# Side-chain replacements in a minibinder against an ArsR family transcriptional regulator

The target, an ArsR family transcriptional regulator from Spirochaetales or possibly one domain of it, had the sequence: MEHIFLPNQRSIILQGLEKDASRTLSNEMLQRLLKTYGHTVSLADVNTLINWLEVRGFVMAERLSDKGLVLAHLTRAGLDVALGYCRVEGIEPPFMD

The starting design was a 91-residue minibinder: PSPRDDRDRRRNRRRIARVKQRIQALSASAPEVRQELEDAFQRLMDVVEEGKELAGKGQAAEGNRKVARGITALEQQVSWLEGMAARAAAQ

Co-folded model of the target and the binder:
């Protein structure tokens, strides 16, 4: 069921990171960001999205505690995807205007 | 712990106190985000506890850095919610 939304959710995360001046958002902030786009997901779901992106080199995850505060840092490769300079299977392209 | 480590720890505690005051004020004016802010503050306190554990292992500088990064993340989250609340009030 949720599989059809994953490419959009991944794109929202990368675009949100690109728009933030620090290129860094916590898993909690990403949860709220996704909610503003109509995606109500758990923190575990956000962590899975972060892991999927990290394995592929689009973010770097920093775990600050055992209880699950995670910072996602946008990489250069992730920036290129967020700006639409690269197309990636499994990530919806940014809306180009 | 070194004098620099003690100074960094005290700076962190001051920053935590300030962000807690911001959370209390925002929770009073926007009760619908109170639980989210309380949960976020608790996650920061978990980072503080890990920092204390690191200091006990002779890694106070690393502990202080982790706490500082957690504070920055919480400040960012609080700033986002303050801005959202301000825009809603202006509408």

The site combined a helical surface on the target (E28, M29, R32), a leucine patch (L64, L69, L71) and polar loops (D20, S22 and S65 to K67). The binder met it with helix 2, which held positions 36 to 50, and helix 3, which held positions 65 to 84.

All structures and binding outcomes were predicted from modelled interfaces, not measured. Each candidate was made from, and compared with, the best design so far, termed the baseline.

(1) The predicted outcome of A40L and E50R was a large loss of binding. L40 rested against target E28, which alanine had only grazed, while R50 gave up a hydrogen bond to the backbone of target D66. Binder Q77 gained a hydrogen bond to target S26, apparently without compensating.

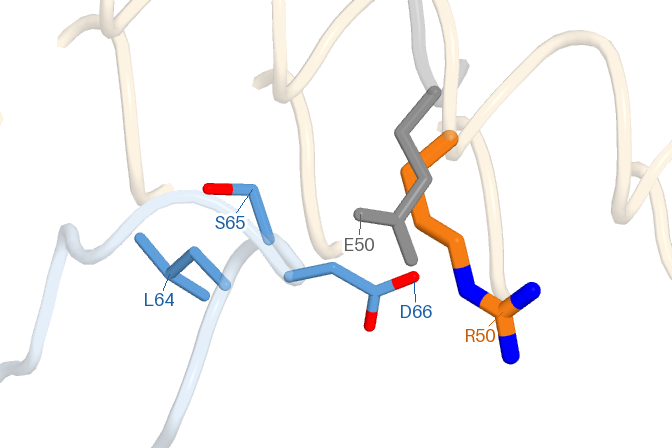
E50R beside target L64, S65 and D66, with the old side chain gray, the new one orange and target residues blue. These views use one predicted model apiece and draw its polar contacts as dashes; only those that persist from model to model count as bonds in the text.

(2) Against the baseline, D46E and A73Q likely lost heavily on predicted binding. D46 had leaned on target K67, and A73 had skimmed target S26 and L71. The candidate could not be placed reliably, so crowding by glutamine remained conjecture.

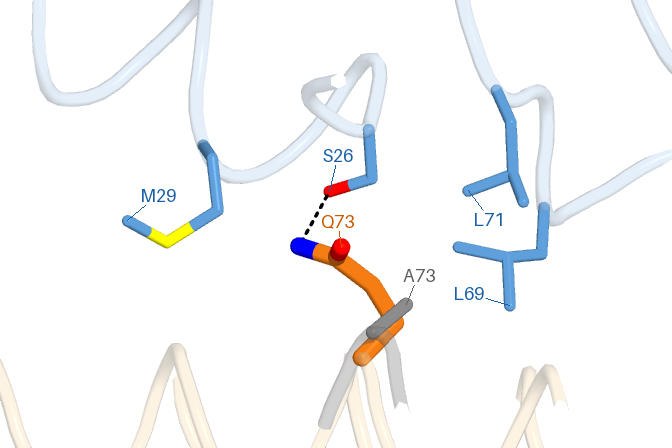
A73Q with target S26, M29, L69 and L71.

(3) The computed effect of K66R and Q76K on binding was a large improvement. R66 settled against target L64. K76 kept the hydrogen bond to the backbone of target T24, adding another to S22, packing against M29 and a salt bridge with D20. A flexible cation plausibly suited this acidic, oxygen-rich corner. Both replacements entered the baseline.

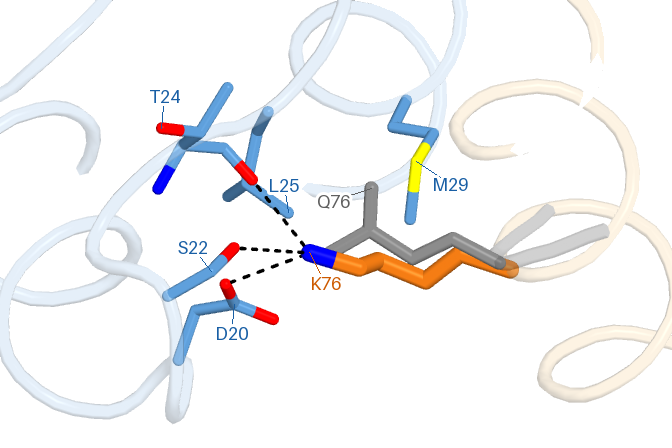
Q76K with target D20, S22, T24 and M29.

(4) The modelled outcome of E50R and G70S was a large loss of binding. R50 let go of target S65 and D66, while S70, like glycine, scarcely reached the target leucines. Binder R69 and K76 also lost packing, suggesting that helix 3 had shifted.

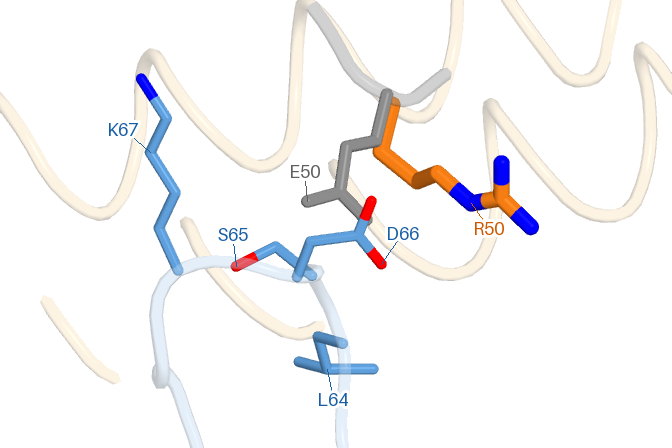
E50R with target L64 to K67.

(5) Against the baseline, G70I and A73I were predicted to lose by a wide margin. I70 made little contact, but I73 pressed into the target leucine patch, where alanine had touched only lightly. Binder R43 and V47 lost packing on target E28 and L64, respectively, so the added bulk may have displaced helix 2.

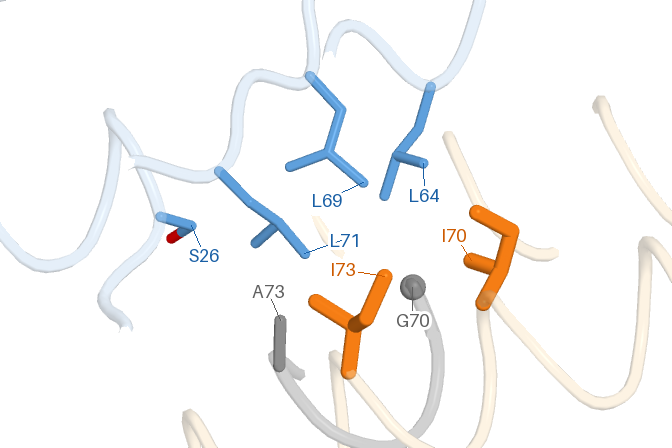
A73I and G70I with target S26, L64, L69 and L71.

(6) The expected effect of R69M and K76R on binding was a reduction. M69 still lay against target L64 and L71 but forfeited the salt bridge with target E62 and the hydrogen bond to H73. R76 preserved lysine's polar contacts without its packing on target D20. Neither change could be blamed alone.

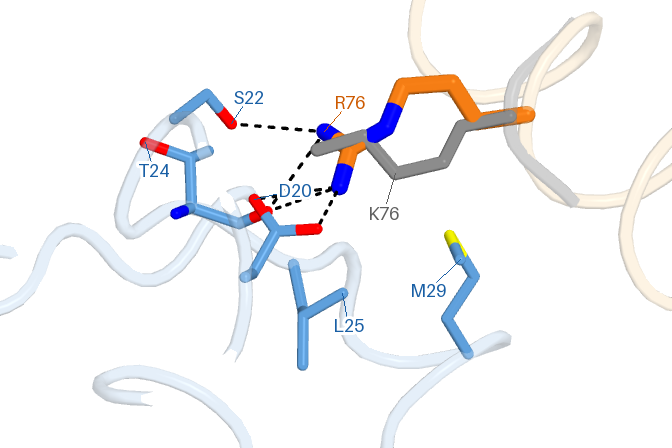
K76R with target D20, S22, T24 and M29.

(7) The predicted outcome of R66K and R69L was no real change in binding, and the baseline stood. K66 covered target L64 as arginine had, and binder L69 kept the packing on target L64 and L71. The polar contacts of R69 therefore seemed dispensable, at least with leucine in its place.

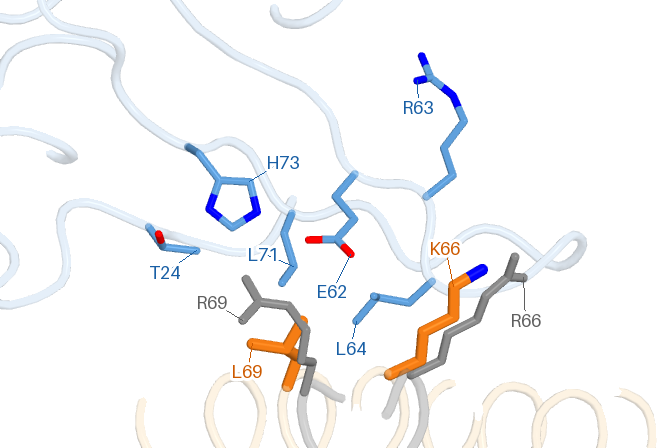
R69L and R66K with target E62, L64, L71 and H73.

(8) Against the baseline, K76R and W80F likely tied on computed binding, and neither was kept. R76 still engaged target D20 and S22, though not the T24 backbone. F80 lost target L33 but retained M29 and R32, suggesting that a smaller aromatic ring could serve.

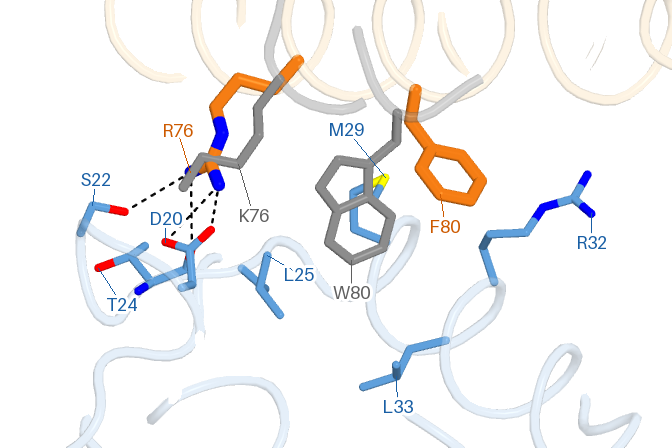
K76R and W80F with target D20, S22, M29, R32 and L33.

(9) The modelled effect of A40E and R43P on binding was a severe reduction. E40 brought a negative charge beside target E28 just as P43 removed the salt bridge to it. Repulsion and proline's tendency to disrupt helices were both plausible causes.

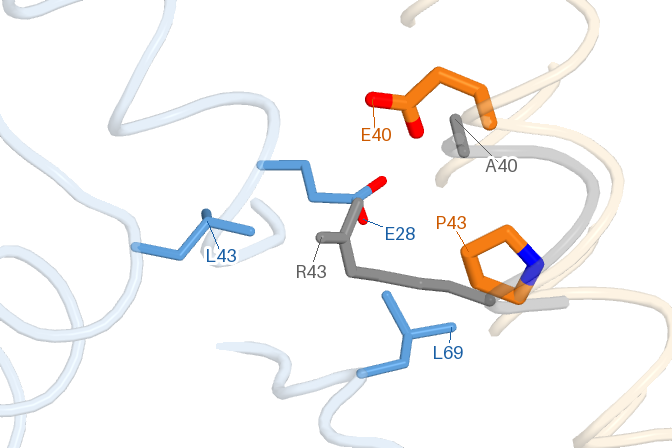
R43P and A40E with target E28, L43 and L69.

(10) The predicted outcome of R43N and E50R was essentially unchanged binding, leaving the baseline in place. N43 exchanged the salt bridge with target E28 for a hydrogen bond, and R50 again released target S65 and D66. The contacts did not explain the tie, which cautioned against blaming E50R alone for earlier losses.

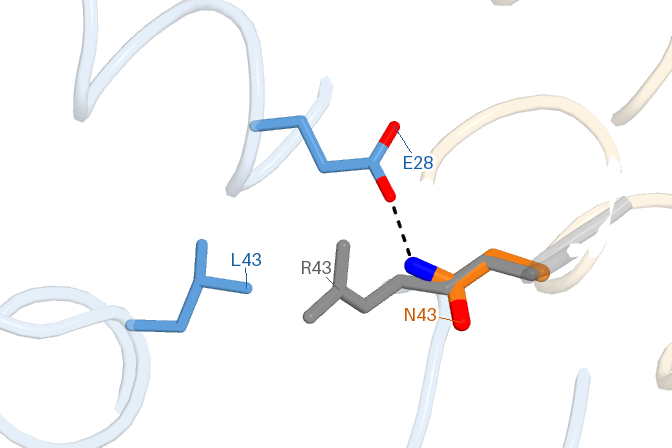
R43N with target E28 and L43.

(11) Against the baseline, A40T and R66G were expected to bind far more weakly. T40 met target E28, G66 largely withdrew from target L64, and binder E50 lost its hold on target S65 and D66. Both new residues are poorer helix formers than those they replaced, which may have contributed.

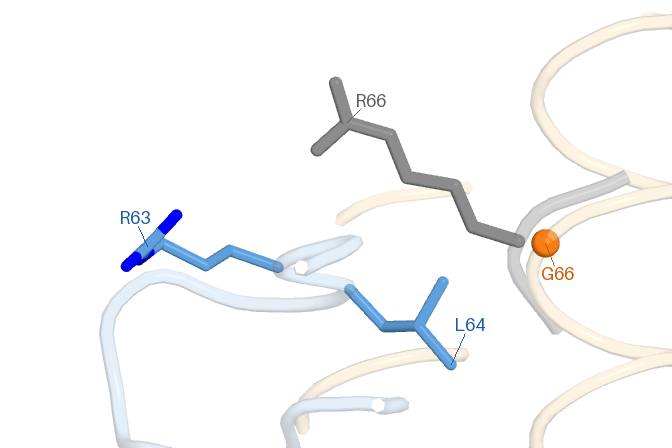
R66G with target R63 and L64.

(12) The computed effect of R69L and Q77M on binding was an improvement. Binder L69 shed arginine's polar contacts but stayed against target L64 and L71, while M77 replaced a polar amide against target M29. Nonpolar side chains plausibly matched both surfaces better. The tie in candidate 7 hinted at a benefit from methionine without isolating it. Both replacements joined the baseline.

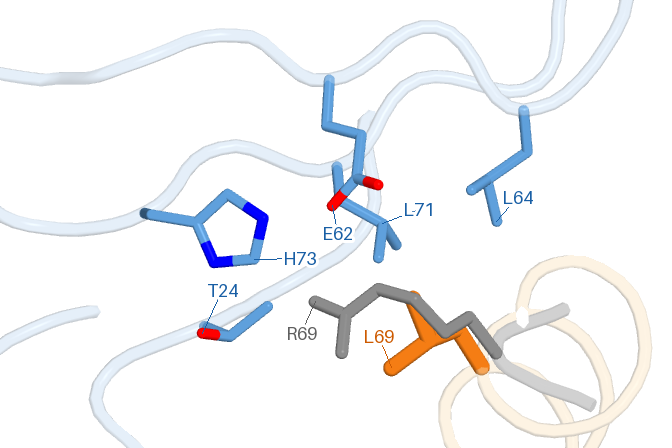
R69L with target E62, L64, L71 and H73.

(13) The modelled outcome of D46E and E50D was no appreciable change in binding, and neither was adopted. E46 slipped off target K67, while the shorter D50 kept the hydrogen bond to the backbone of target D66. Side-chain length seemed to matter little for this acidic pair.

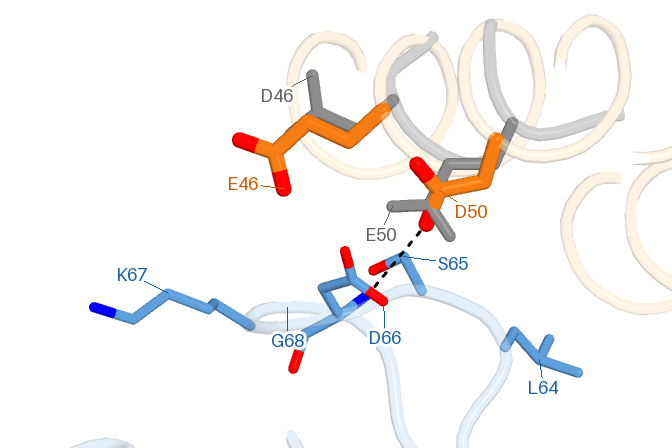
E50D and D46E with target L64 to G68.

(14) Against the baseline, A40L and R66Q likely lost heavily on predicted binding. A40 had grazed target E28, and R66 had covered target L64. No dependable arrangement of the complex emerged, so contacts could not explain the loss.

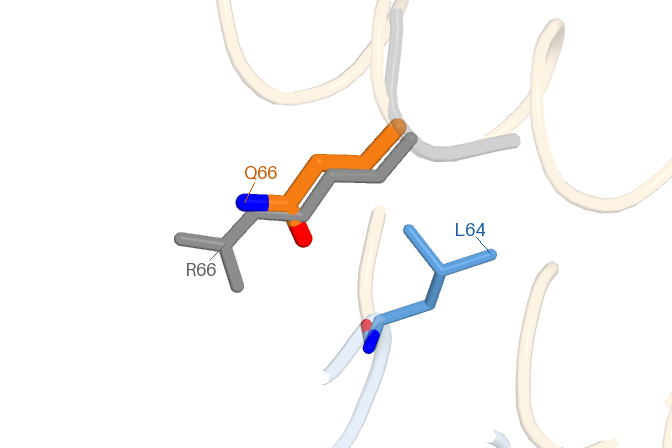
R66Q with target L64, the candidate overlaid on the earlier design's pose.

(15) The expected effect of K76H and M84D on binding was a reduction. H76 traded the salt bridge with target D20 for a hydrogen bond and lost the bonds to S22 and T24, as might befit a shorter, mostly neutral residue. Position 84 remained peripheral, although binder W80 lost contact with target R32 and T36.

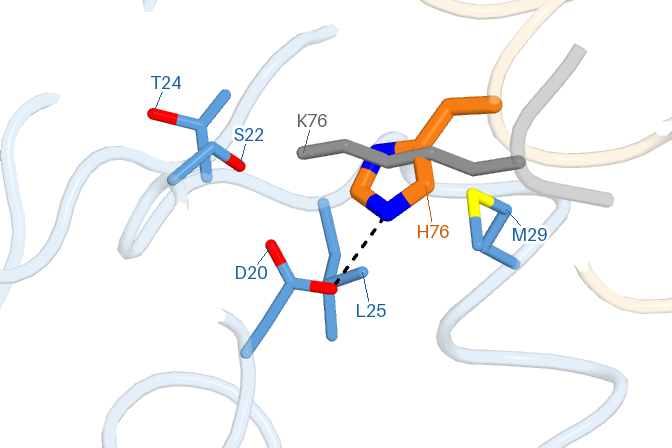
K76H with target D20, S22, T24 and M29.

(16) The predicted outcome of V47I and L81Q was a large loss of binding. I47 kept target L64 but exchanged target L69 for the polar S65, while Q81 largely relinquished leucine's packing on target R32. Poorer nonpolar packing at either position may have been responsible.

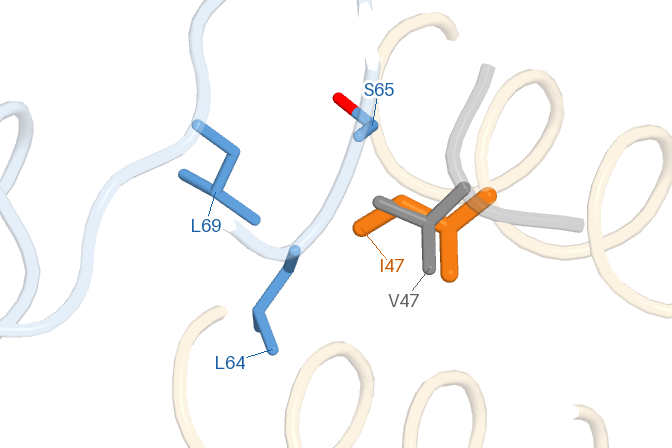
V47I with target L64, S65 and L69.

(17) Against the baseline, A40Y and V47L likely lost on modelled binding. Y40 spread across target E28 and R32, whereas L47, like isoleucine, left target L69 for S65. Valine appeared to fit the patch better, although the tyrosine may have shared responsibility.

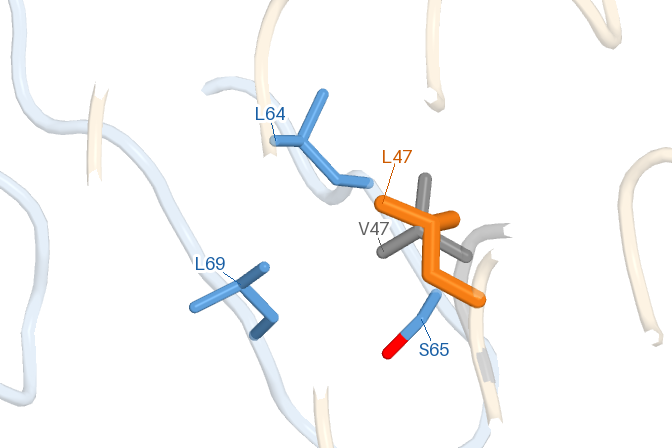
V47L with target L64, S65 and L69.

(18) The computed effect of E50H and W80I on binding was a reduction. H50 lost the hydrogen bond to the backbone of target D66, and I80 retained target M29 but not R32 or T36. Since phenylalanine had kept R32, a flat ring may have spanned this surface better.

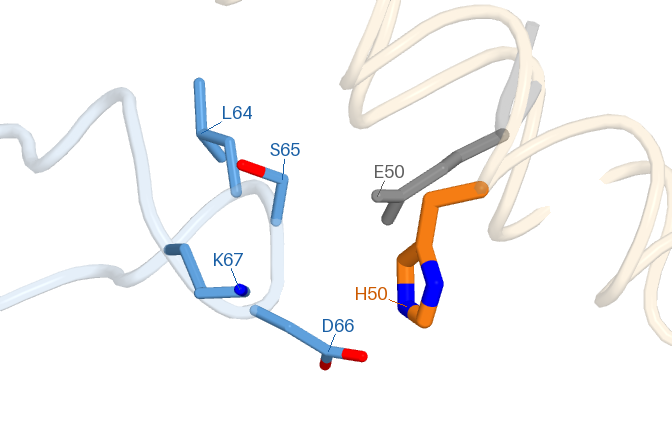
E50H with target L64 to K67.

(19) The predicted outcome of A73L and K76T was a large loss of binding. Leucine added bulk where alanine had skimmed target S26 and L71, and threonine lacked the charge that had paired with target D20. Both explanations were tentative because the candidate's placement was uncertain.

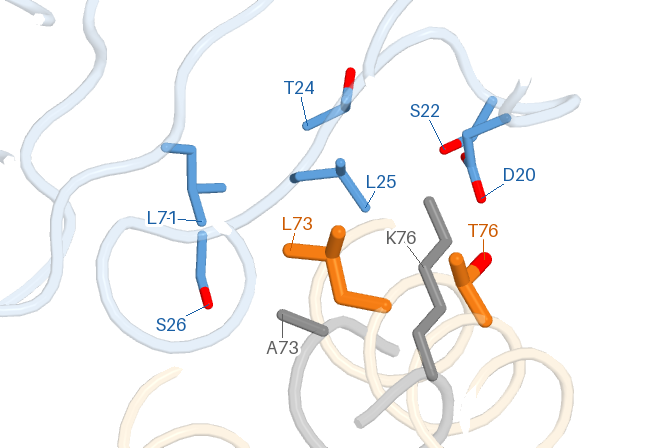
K76T and A73L with target D20, S22, T24, S26 and L71.

The best design overall was candidate 12, which carried K66R, R69L, Q76K and Q77M and was predicted to bind far better than the start: PSPRDDRDRRRNRRRIARVKQRIQALSASAPEVRQELEDAFQRLMDVVEEGKELAGKGQAAEGNRRVALGITALEKMVSWLEGMAARAAAQ

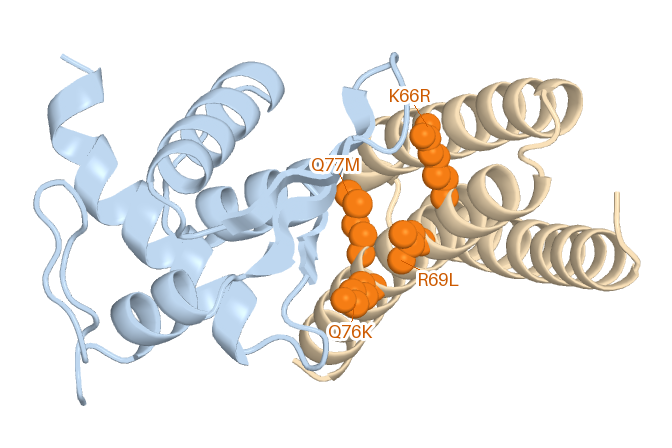
The final complex, with the target pale blue, the binder pale orange and side chains that differ from the start as orange spheres.

Because replacements came in pairs, the preferences at single positions remained inferences. On binder helix 3, the predictions favored a long cation at 76 for target D20 and S22, methionine at 77 for target M29, and an aromatic ring at 80 with leucine at 81 for target R32. The target leucine patch was well served by valine at binder position 47, arginine or lysine at 66 and leucine at 69. Around this core, binder E36, R43 and R65 formed salt bridges with target R32, E28 and E62, respectively, and an acid at 50 bonded to the backbone of target D66, although 43 and 50 tolerated one joint change.

The predictions also favored keeping binder A40, G70 and A73 small, since every candidate that enlarged one fared worse, even when it gained contacts. They likewise disfavored candidates with proline at 43, a larger residue at 47, glycine or glutamine at 66, a short, uncharged residue at 76, or no ring at 80.